# Minibinder variants against a Flavobacterium DUF4178 protein

The target is a DUF4178 domain-containing protein from Flavobacterium.

Target sequence: MEKPEFPLVDIYDSYHVDLIPEEENLKKAPATELLIKDNHSLLYDKDGNKWRYFLKSEFFEDTLVNRVVAHTLYNPDFEVEPVWEYAGEYHIEDLKEEVLRCIDYDEGIITQYEDADIIQKEISICFSFEDVVAVLNKYVFDVDEDLILAEQKRREENDY

The starting binder has three helices and 64 residues: MSLQELIYIIATEGLAEHRERGDMTRADVRYFLRLMRNMDMDSPEYREVVEELKEVWAESAARR

A model of the two together, with the target as the first chain:
């Protein structure tokens, strides 16, 4: 077990949730992400394991990159490799608790297309990692265009 | 200029460009979500970026 089994649910410091479908998604990182030295991500895999990582880049130099980005506002991608650290096992209730907490903190991204209490109810009844991923895709990462358009129409009707 | 200020500027400029082109994809949404996790979520700057992201994404979806 040298690396996680994808997809991954990424819980950043118990405040933000992301979904990482495959390792290729972690092989490029924008300069701003590499300039931030503290990576507080705790990644949950489909096999009940938790992971941490840091990103290794051979061509990244902090001072030069910071100066160029600040001068140009260009935020280029760097080729990176994740270096994995096993962080233990989890039970599905652990992941659900973290996602519920992220919904409480992430005011506006997770709740763009549905009320927080409804999303949290759907998370609460999940039985598996796959169930949790499906709920996150439904409301955040793979939202149906019909849902987006319905919410846009609702906002337009309520602007009065 | 702090790194937090730099992130804010990069996010707002990037969203403005996507708004103009109408070309925001799901991969772009993920990019902005990752960028925003490094902002102070209690700041008015964060709230501004959240609202703009929601608007630009919805506008781009409507043009597809």
């Amino acid at each position: 077990m040298e690396k996680p089994e994808f997809p991954l649910v990424d819980i950043y410091d118990s405040y933000h949730v992301d979904l990482i479908p495959e390792e290729e998604n972690l092989k490029k990182a924008p300069a701003t992400e590499l300039l931030i030295k503290d990576n507080h991500s705790l990644l949950y895999d489909k096999d009940g394991n938790k992971w941490r990582y840091f990103l290794k880049s051979e061509f990244f130099e902090d001072t030069l990159v910071n100066r160029v980005v600040a001068h140009t506002l260009y935020n280029p991608d760097f080729e990176v490799e994740p270096v994995w650290e096993y962080a233990g096992e989890y039970h599905i209730e652990d992941l659900k608790e973290e996602v519920l907490r992220c919904i409480d903190y992430d005011e506006g991204i997770i709740t763009q297309y549905e009320d927080a209490d409804i999303i949290q109810k759907e998370i609460s009844i999940c039985f598996s990692f796959e169930d949790v991923v499906a709920v996150l895709n439904k409301y955040v990462f793979d939202v149906d265009e019909d849902l987006i358009l319905a919410e846009q129409k609702r906002r337009e009707e309520n602007d009065y | 200029m702090s790194l937090q200020e730099l992130i804010y500027i990069i996010a707002t400029e990037g969203l403005a460009e996507h708004r103009e082109r109408g070309d925001m994809t799901r991969a772009d949404v993920r990019y902005f979500l990752r960028l925003m996790r490094n902002m102070d979520m209690d700041s008015p700057e964060y709230r501004e970026v959240v609202e703009e992201l929601k608007e630009v994404w919805a506008e781009s979806a409507a043009r597809r």

The target's site includes a largely nonpolar patch (Leu35, Ile36, Val69, Ala70, Leu73) facing binder helix 1, an acidic cluster (Asp10, Asp18, Glu33) facing helix 2, and a loop from Asp106 to Tyr113 facing helix 3. All structures and effects here are computed from predicted interfaces, not measured.

## Helix 1 and the target's Asn75 region

The I10E+A61R variant is predicted to reduce affinity. In the starting baseline, binder Ile10 rests against target Asn75, and Ala61 in helix 3 grazes target Ile148. The variant cannot be placed reliably, so its contacts are unknown.

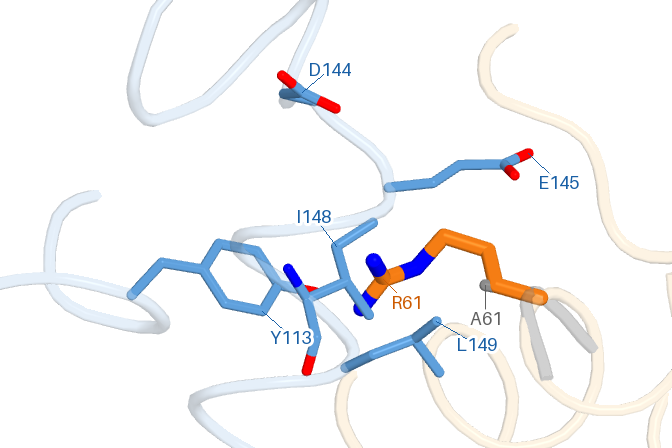
A61R, overlaid on the earlier pose near target Glu145 and Ile148, with the old side chain gray, the new one orange and target residues blue. Here and below, any dashes link polar atoms that lie close in one sampled model; the text counts only contacts that most of the models share.

With L6Q+I10E, predicted affinity falls. Binder Leu6, which lies against target Val69 and Ala70, turns polar along with position 10. No dependable pose results, possibly because helix 1 loses too much nonpolar surface.

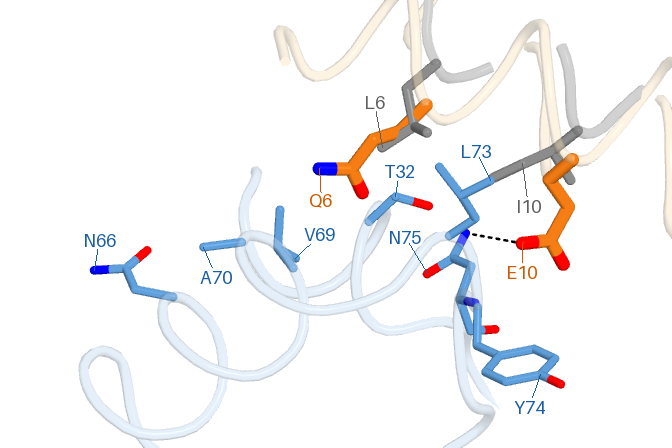
L6Q+I10E beside target Val69, Ala70 and Asn75.

Following I10R+R30K, the modelled complex is less stable, and its pose is again uncertain. Baseline Arg30, in helix 2, pairs with target Asp18 and hydrogen-bonds to the target's Leu19 backbone. All three variants put a charge at position 10, suggesting a nonpolar preference there, although none isolates it.

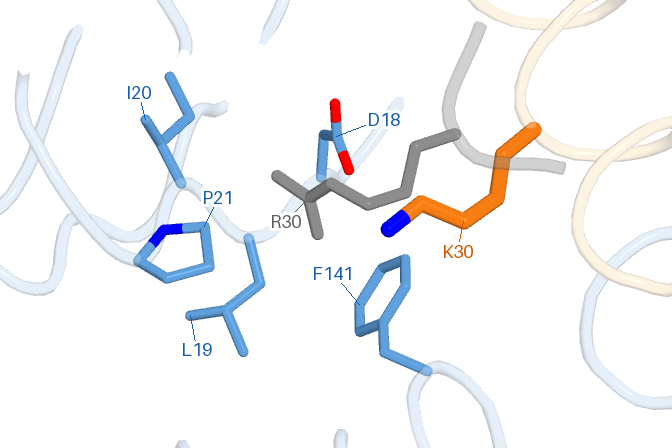
R30K beside target Asp18 and Leu19.

## Helix 3 at the target's Ile109 loop

The I9D+V50N variant is predicted to enhance affinity and becomes the baseline. Binder Asp9 keeps isoleucine's contact with target Leu73. Where binder Val50 touches target Gly108 and Ile109, Asn50 keeps the Ile109 contact and hydrogen-bonds to the target's Glu107 backbone. An amide plausibly suits this loop, but contacts also shift elsewhere, and either substitution could be responsible.

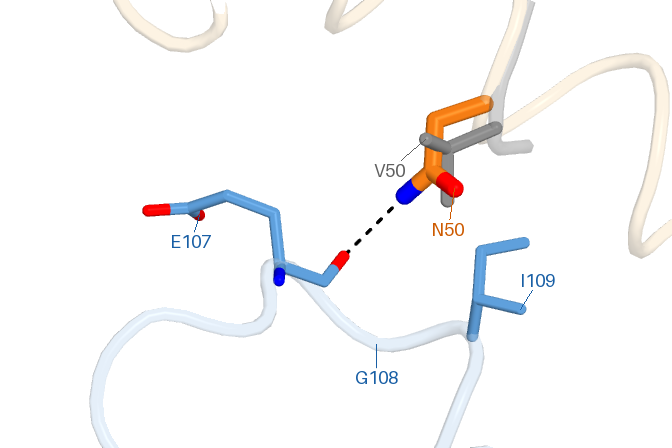
V50N beside target Glu107, Gly108 and Ile109.

With N50Y, computed affinity drops. Binder Tyr50 still meets target Ile109, but hydrogen-bonds to Asp106 instead of the Glu107 backbone. The larger ring may unsettle the fit, since binder Leu3, Arg30 and Asn38 lose packing contacts.

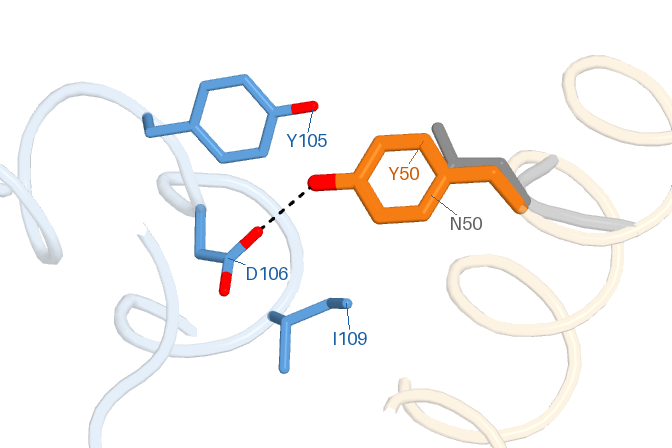
N50Y near target Asp106 and Ile109, with the old binder overlaid on the new pose.

## The target's Val69 and Ala70 patch

Following L6M+N38G, the complex is predicted to be more stable, and both substitutions carry forward. Binder Met6 retains target Val69 and Ala70 and also reaches Asn66. In helix 2, Gly38 gives up asparagine's hydrogen bond to target Tyr12 and most contact with Ile36. Binder Met1 and Leu3 gain packing, so the pair may let helix 1 settle better.

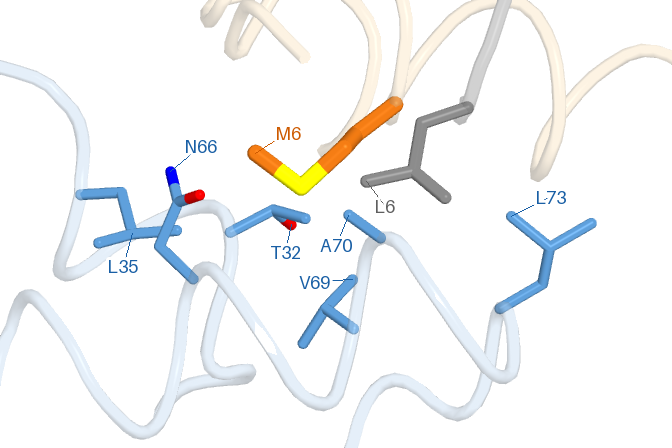
L6M beside target Asn66, Val69 and Ala70.

The M6L+R37K variant is expected to reduce affinity. Binder Leu6 does not reach target Asn66. In helix 2, Lys37 preserves arginine's salt bridge to target Asp10 and hydrogen bond to Ser41, but the backbone hydrogen bond with Tyr12 disappears. Charge alone may not replace arginine, though the two effects are not separated.

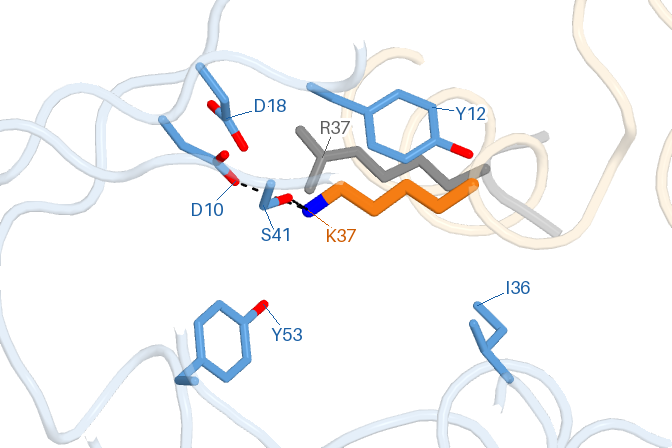
R37K among target Asp10, Tyr12 and Ser41.

With M6E+A61E, predicted affinity rises, giving a new baseline. Binder Glu6 stays against target Val69 and Ala70 but loses Asn66. Binder Ala61 only brushes target Gln112, whereas Glu61 makes a hydrogen bond to target Tyr113 and a backbone hydrogen bond with Gln152. These bonds may outweigh the cost of a charge on the nonpolar patch.

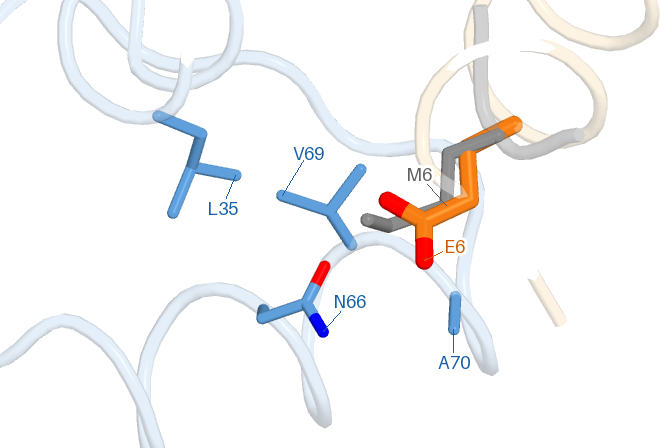
M6E beside target Asn66, Val69 and Ala70.

Following E6L, the modelled complex is more stable, and leucine returns to the baseline. Both side chains contact target Val69 and Ala70, but leucine presumably covers them without the cost of stripping water from a carboxylate. Binder Met1 also engages target Asn66 and Ala70, while binder Glu61 loses its bond with Gln152.

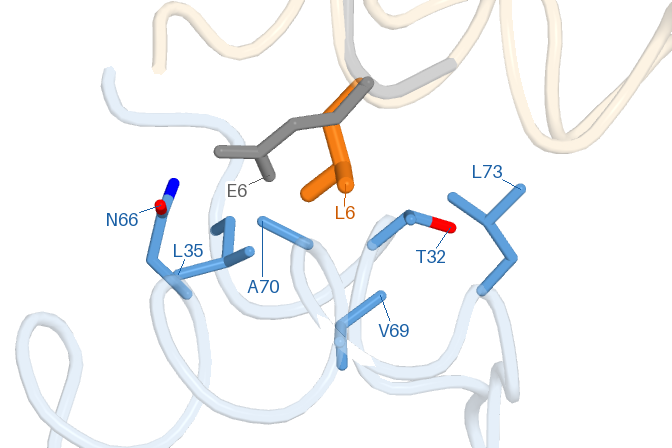
E6L beside target Leu35, Val69 and Ala70.

## Helix 2 and the acidic centre

The L33F variant is predicted to reduce affinity. Leucine and phenylalanine both lie against target His16 and Ile109, so the contacts do not explain the result.

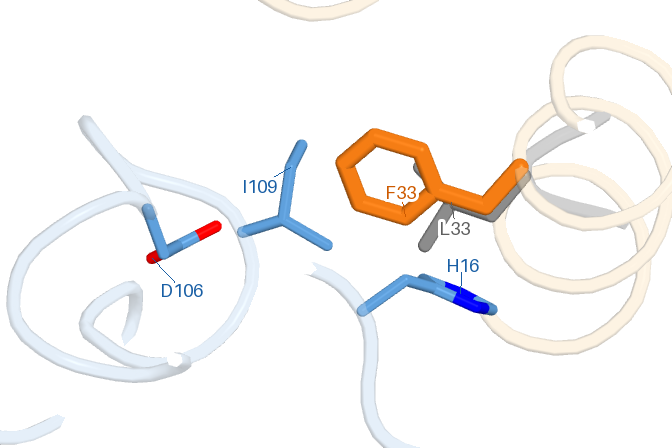
L33F beside target His16 and Ile109.

With Y31F+S60L, computed affinity falls sharply. Binder Phe31 touches target Tyr74 and Asn75 but lacks tyrosine's hydrogen bond to Asn75, and helix 1 loses contacts. Position 60, in helix 3, has no lasting target contact with either side chain. The missing hydroxyl is the likelier cause, although Leu60 could act indirectly.

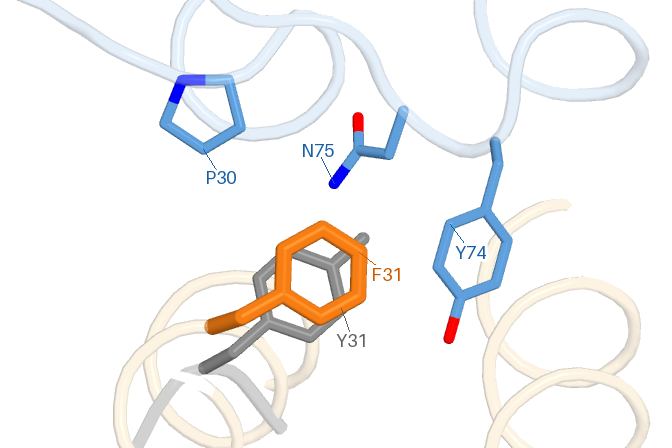
Y31F beside target Pro30, Tyr74 and Asn75.

Following L6V+R37L, the predicted complex is much less stable, and the binder shifts position. The shorter Val6 loses target Val69 and Ala70. Binder Leu37 meets target Tyr12, Asp13 and His40, but cannot reproduce arginine's salt bridge to Asp10 or its hydrogen bonds to His16 and Ser41. Both losses probably contribute.

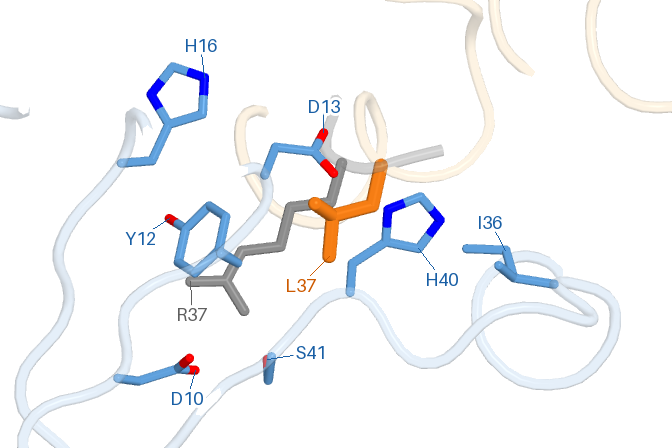
R37L among target Asp10, Tyr12, His16 and Ser41.

The R34K variant is predicted to be roughly affinity-neutral, and the baseline keeps arginine. Binder Arg34 forms salt bridges with target Asp10, Asp18 and Glu33 and a hydrogen bond with Tyr53, while Lys34 only skims this surface. The contacts do not account for such tolerance, though a nearby positive charge may suffice.

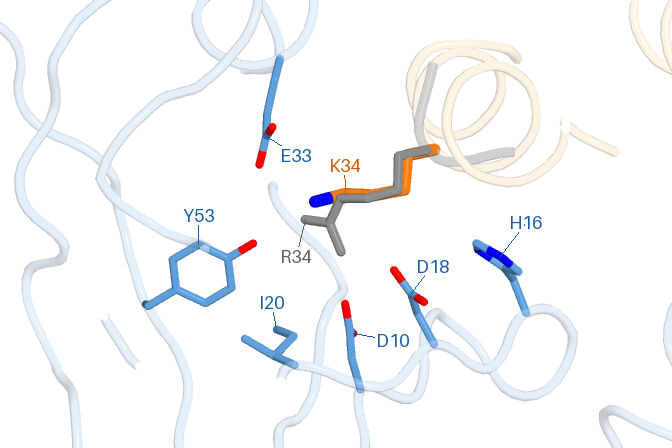
R34K among target Asp10, Asp18, Glu33 and Tyr53.

## The flanks at helices 1 and 3

With N50E+E61Q, predicted affinity drops steeply. Binder Asn50, by now only brushing target Ile109, becomes a carboxylate near target Asp106, and helix 2 loses contacts with target Asp10 and His16. Binder position 61 touches the target lightly before and after, so repulsion at position 50 is the more plausible explanation.

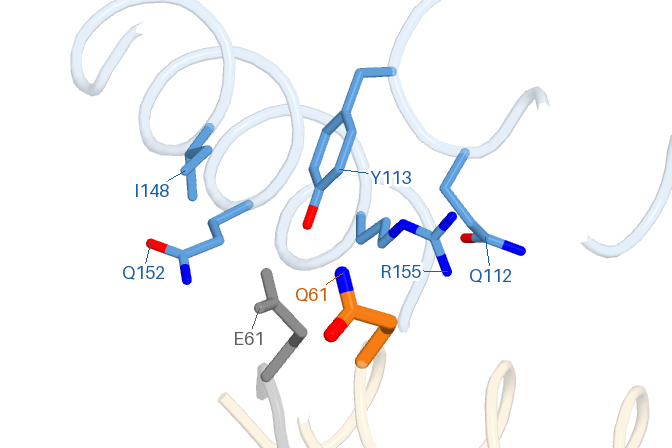
E61Q near target Gln112, Tyr113 and Arg155.

Following L3H+L6Y, the modelled complex is far less stable. Binder Leu3 spans target Thr32, Leu35 and Ile36, of which histidine keeps only Leu35. Binder Tyr6 leaves target Ala70, spreads across Thr32, Leu35, Val68 and Val69, and hydrogen-bonds to the Tyr74 backbone, while binder Met1 loses its hold. Despite the new contacts, these more polar rings together seem to fit less well than the leucines.

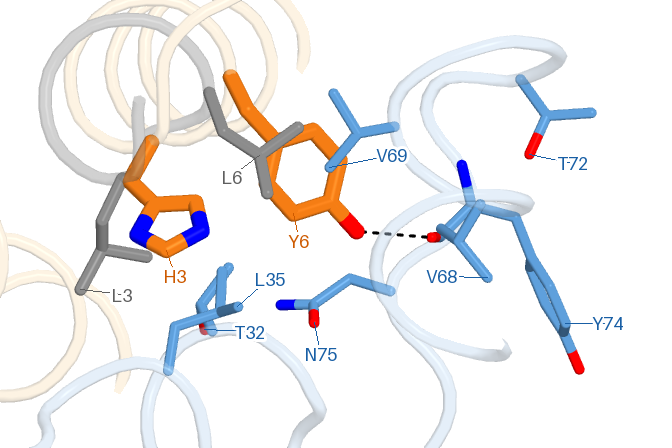
L3H+L6Y beside target Thr32, Leu35, Val69 and Tyr74.

The L33N+W57F variant is expected to reduce affinity greatly. Binder Asn33 loses leucine's packing with target His16 and scarcely reaches Ile109. In helix 3, Phe57 lies against target Gln112 and Tyr113 but lacks tryptophan's hydrogen bond to Gln112. Either the lost nonpolar cover or the lost bond could matter.

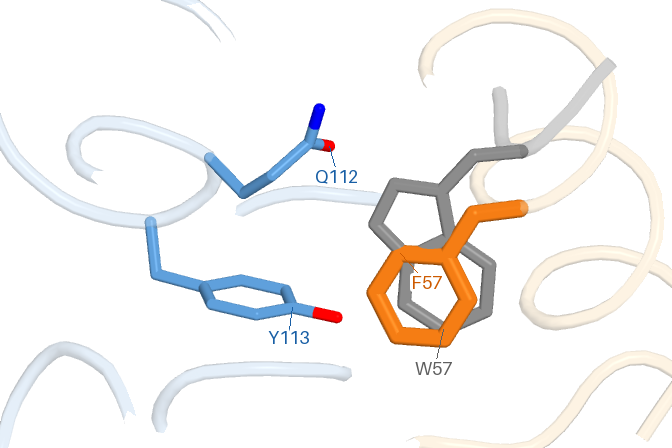
W57F beside target Gln112 and Tyr113.

With W57E alone, predicted affinity falls sharply. Binder Glu57 only grazes target Gln112 and Tyr113, replacing neither tryptophan's packing nor its hydrogen bond. Helix 2 also loses contacts with target Asp10 and His16, suggesting that the indole steadies the wider interface.

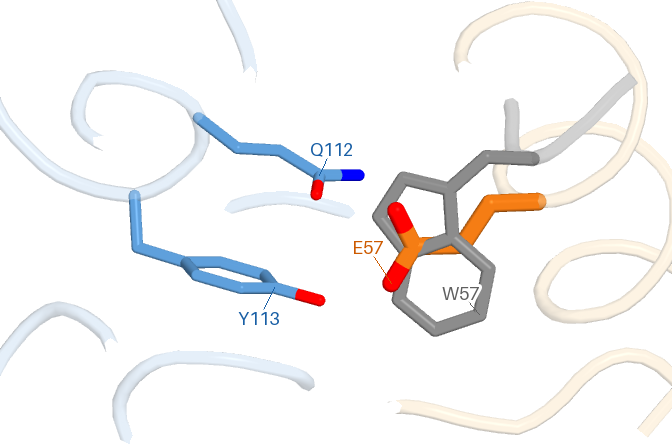
W57E beside target Gln112 and Tyr113.

## The whole interface

The best design is the baseline reached with E6L. It differs from the start by I9D+N38G+V50N+A61E and ranks far above it, with a confidently predicted interface.

Final sequence: MSLQELIYDIATEGLAEHRERGDMTRADVRYFLRLMRGMDMDSPEYREVNEELKEVWAESEARR

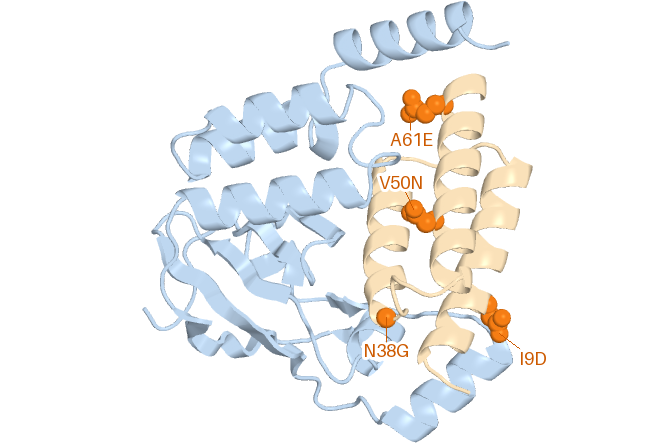
The final complex, with the target pale blue, the binder pale orange and side chains that differ from the start as orange spheres.

The predictions favor aliphatic side chains on binder helix 1: Leu3 against target Leu35 and Ile36, Leu6 against Val69 and Ala70, and Ile10 against Leu73 and Asn75. On helix 2 they favor Arg30 and Arg37 facing the target's acids, Tyr31 bonding to target Asn75, leucine at 33, and either arginine or lysine at 34. On helix 3 they favor Trp57 against target Gln112 and a compact, uncharged residue such as asparagine at 50. Binder Asp9, Gly38 and Glu61 are supported only in combination with other substitutions.

Single substitutions argue against glutamate at binder positions 6 and 57, phenylalanine at 33 and tyrosine at 50. With less certainty, paired substitutions argue against a charge at 10, an acid at 50, polar rings at 3 and 6, removing the hydroxyl at 31, and replacing the arginine at 37.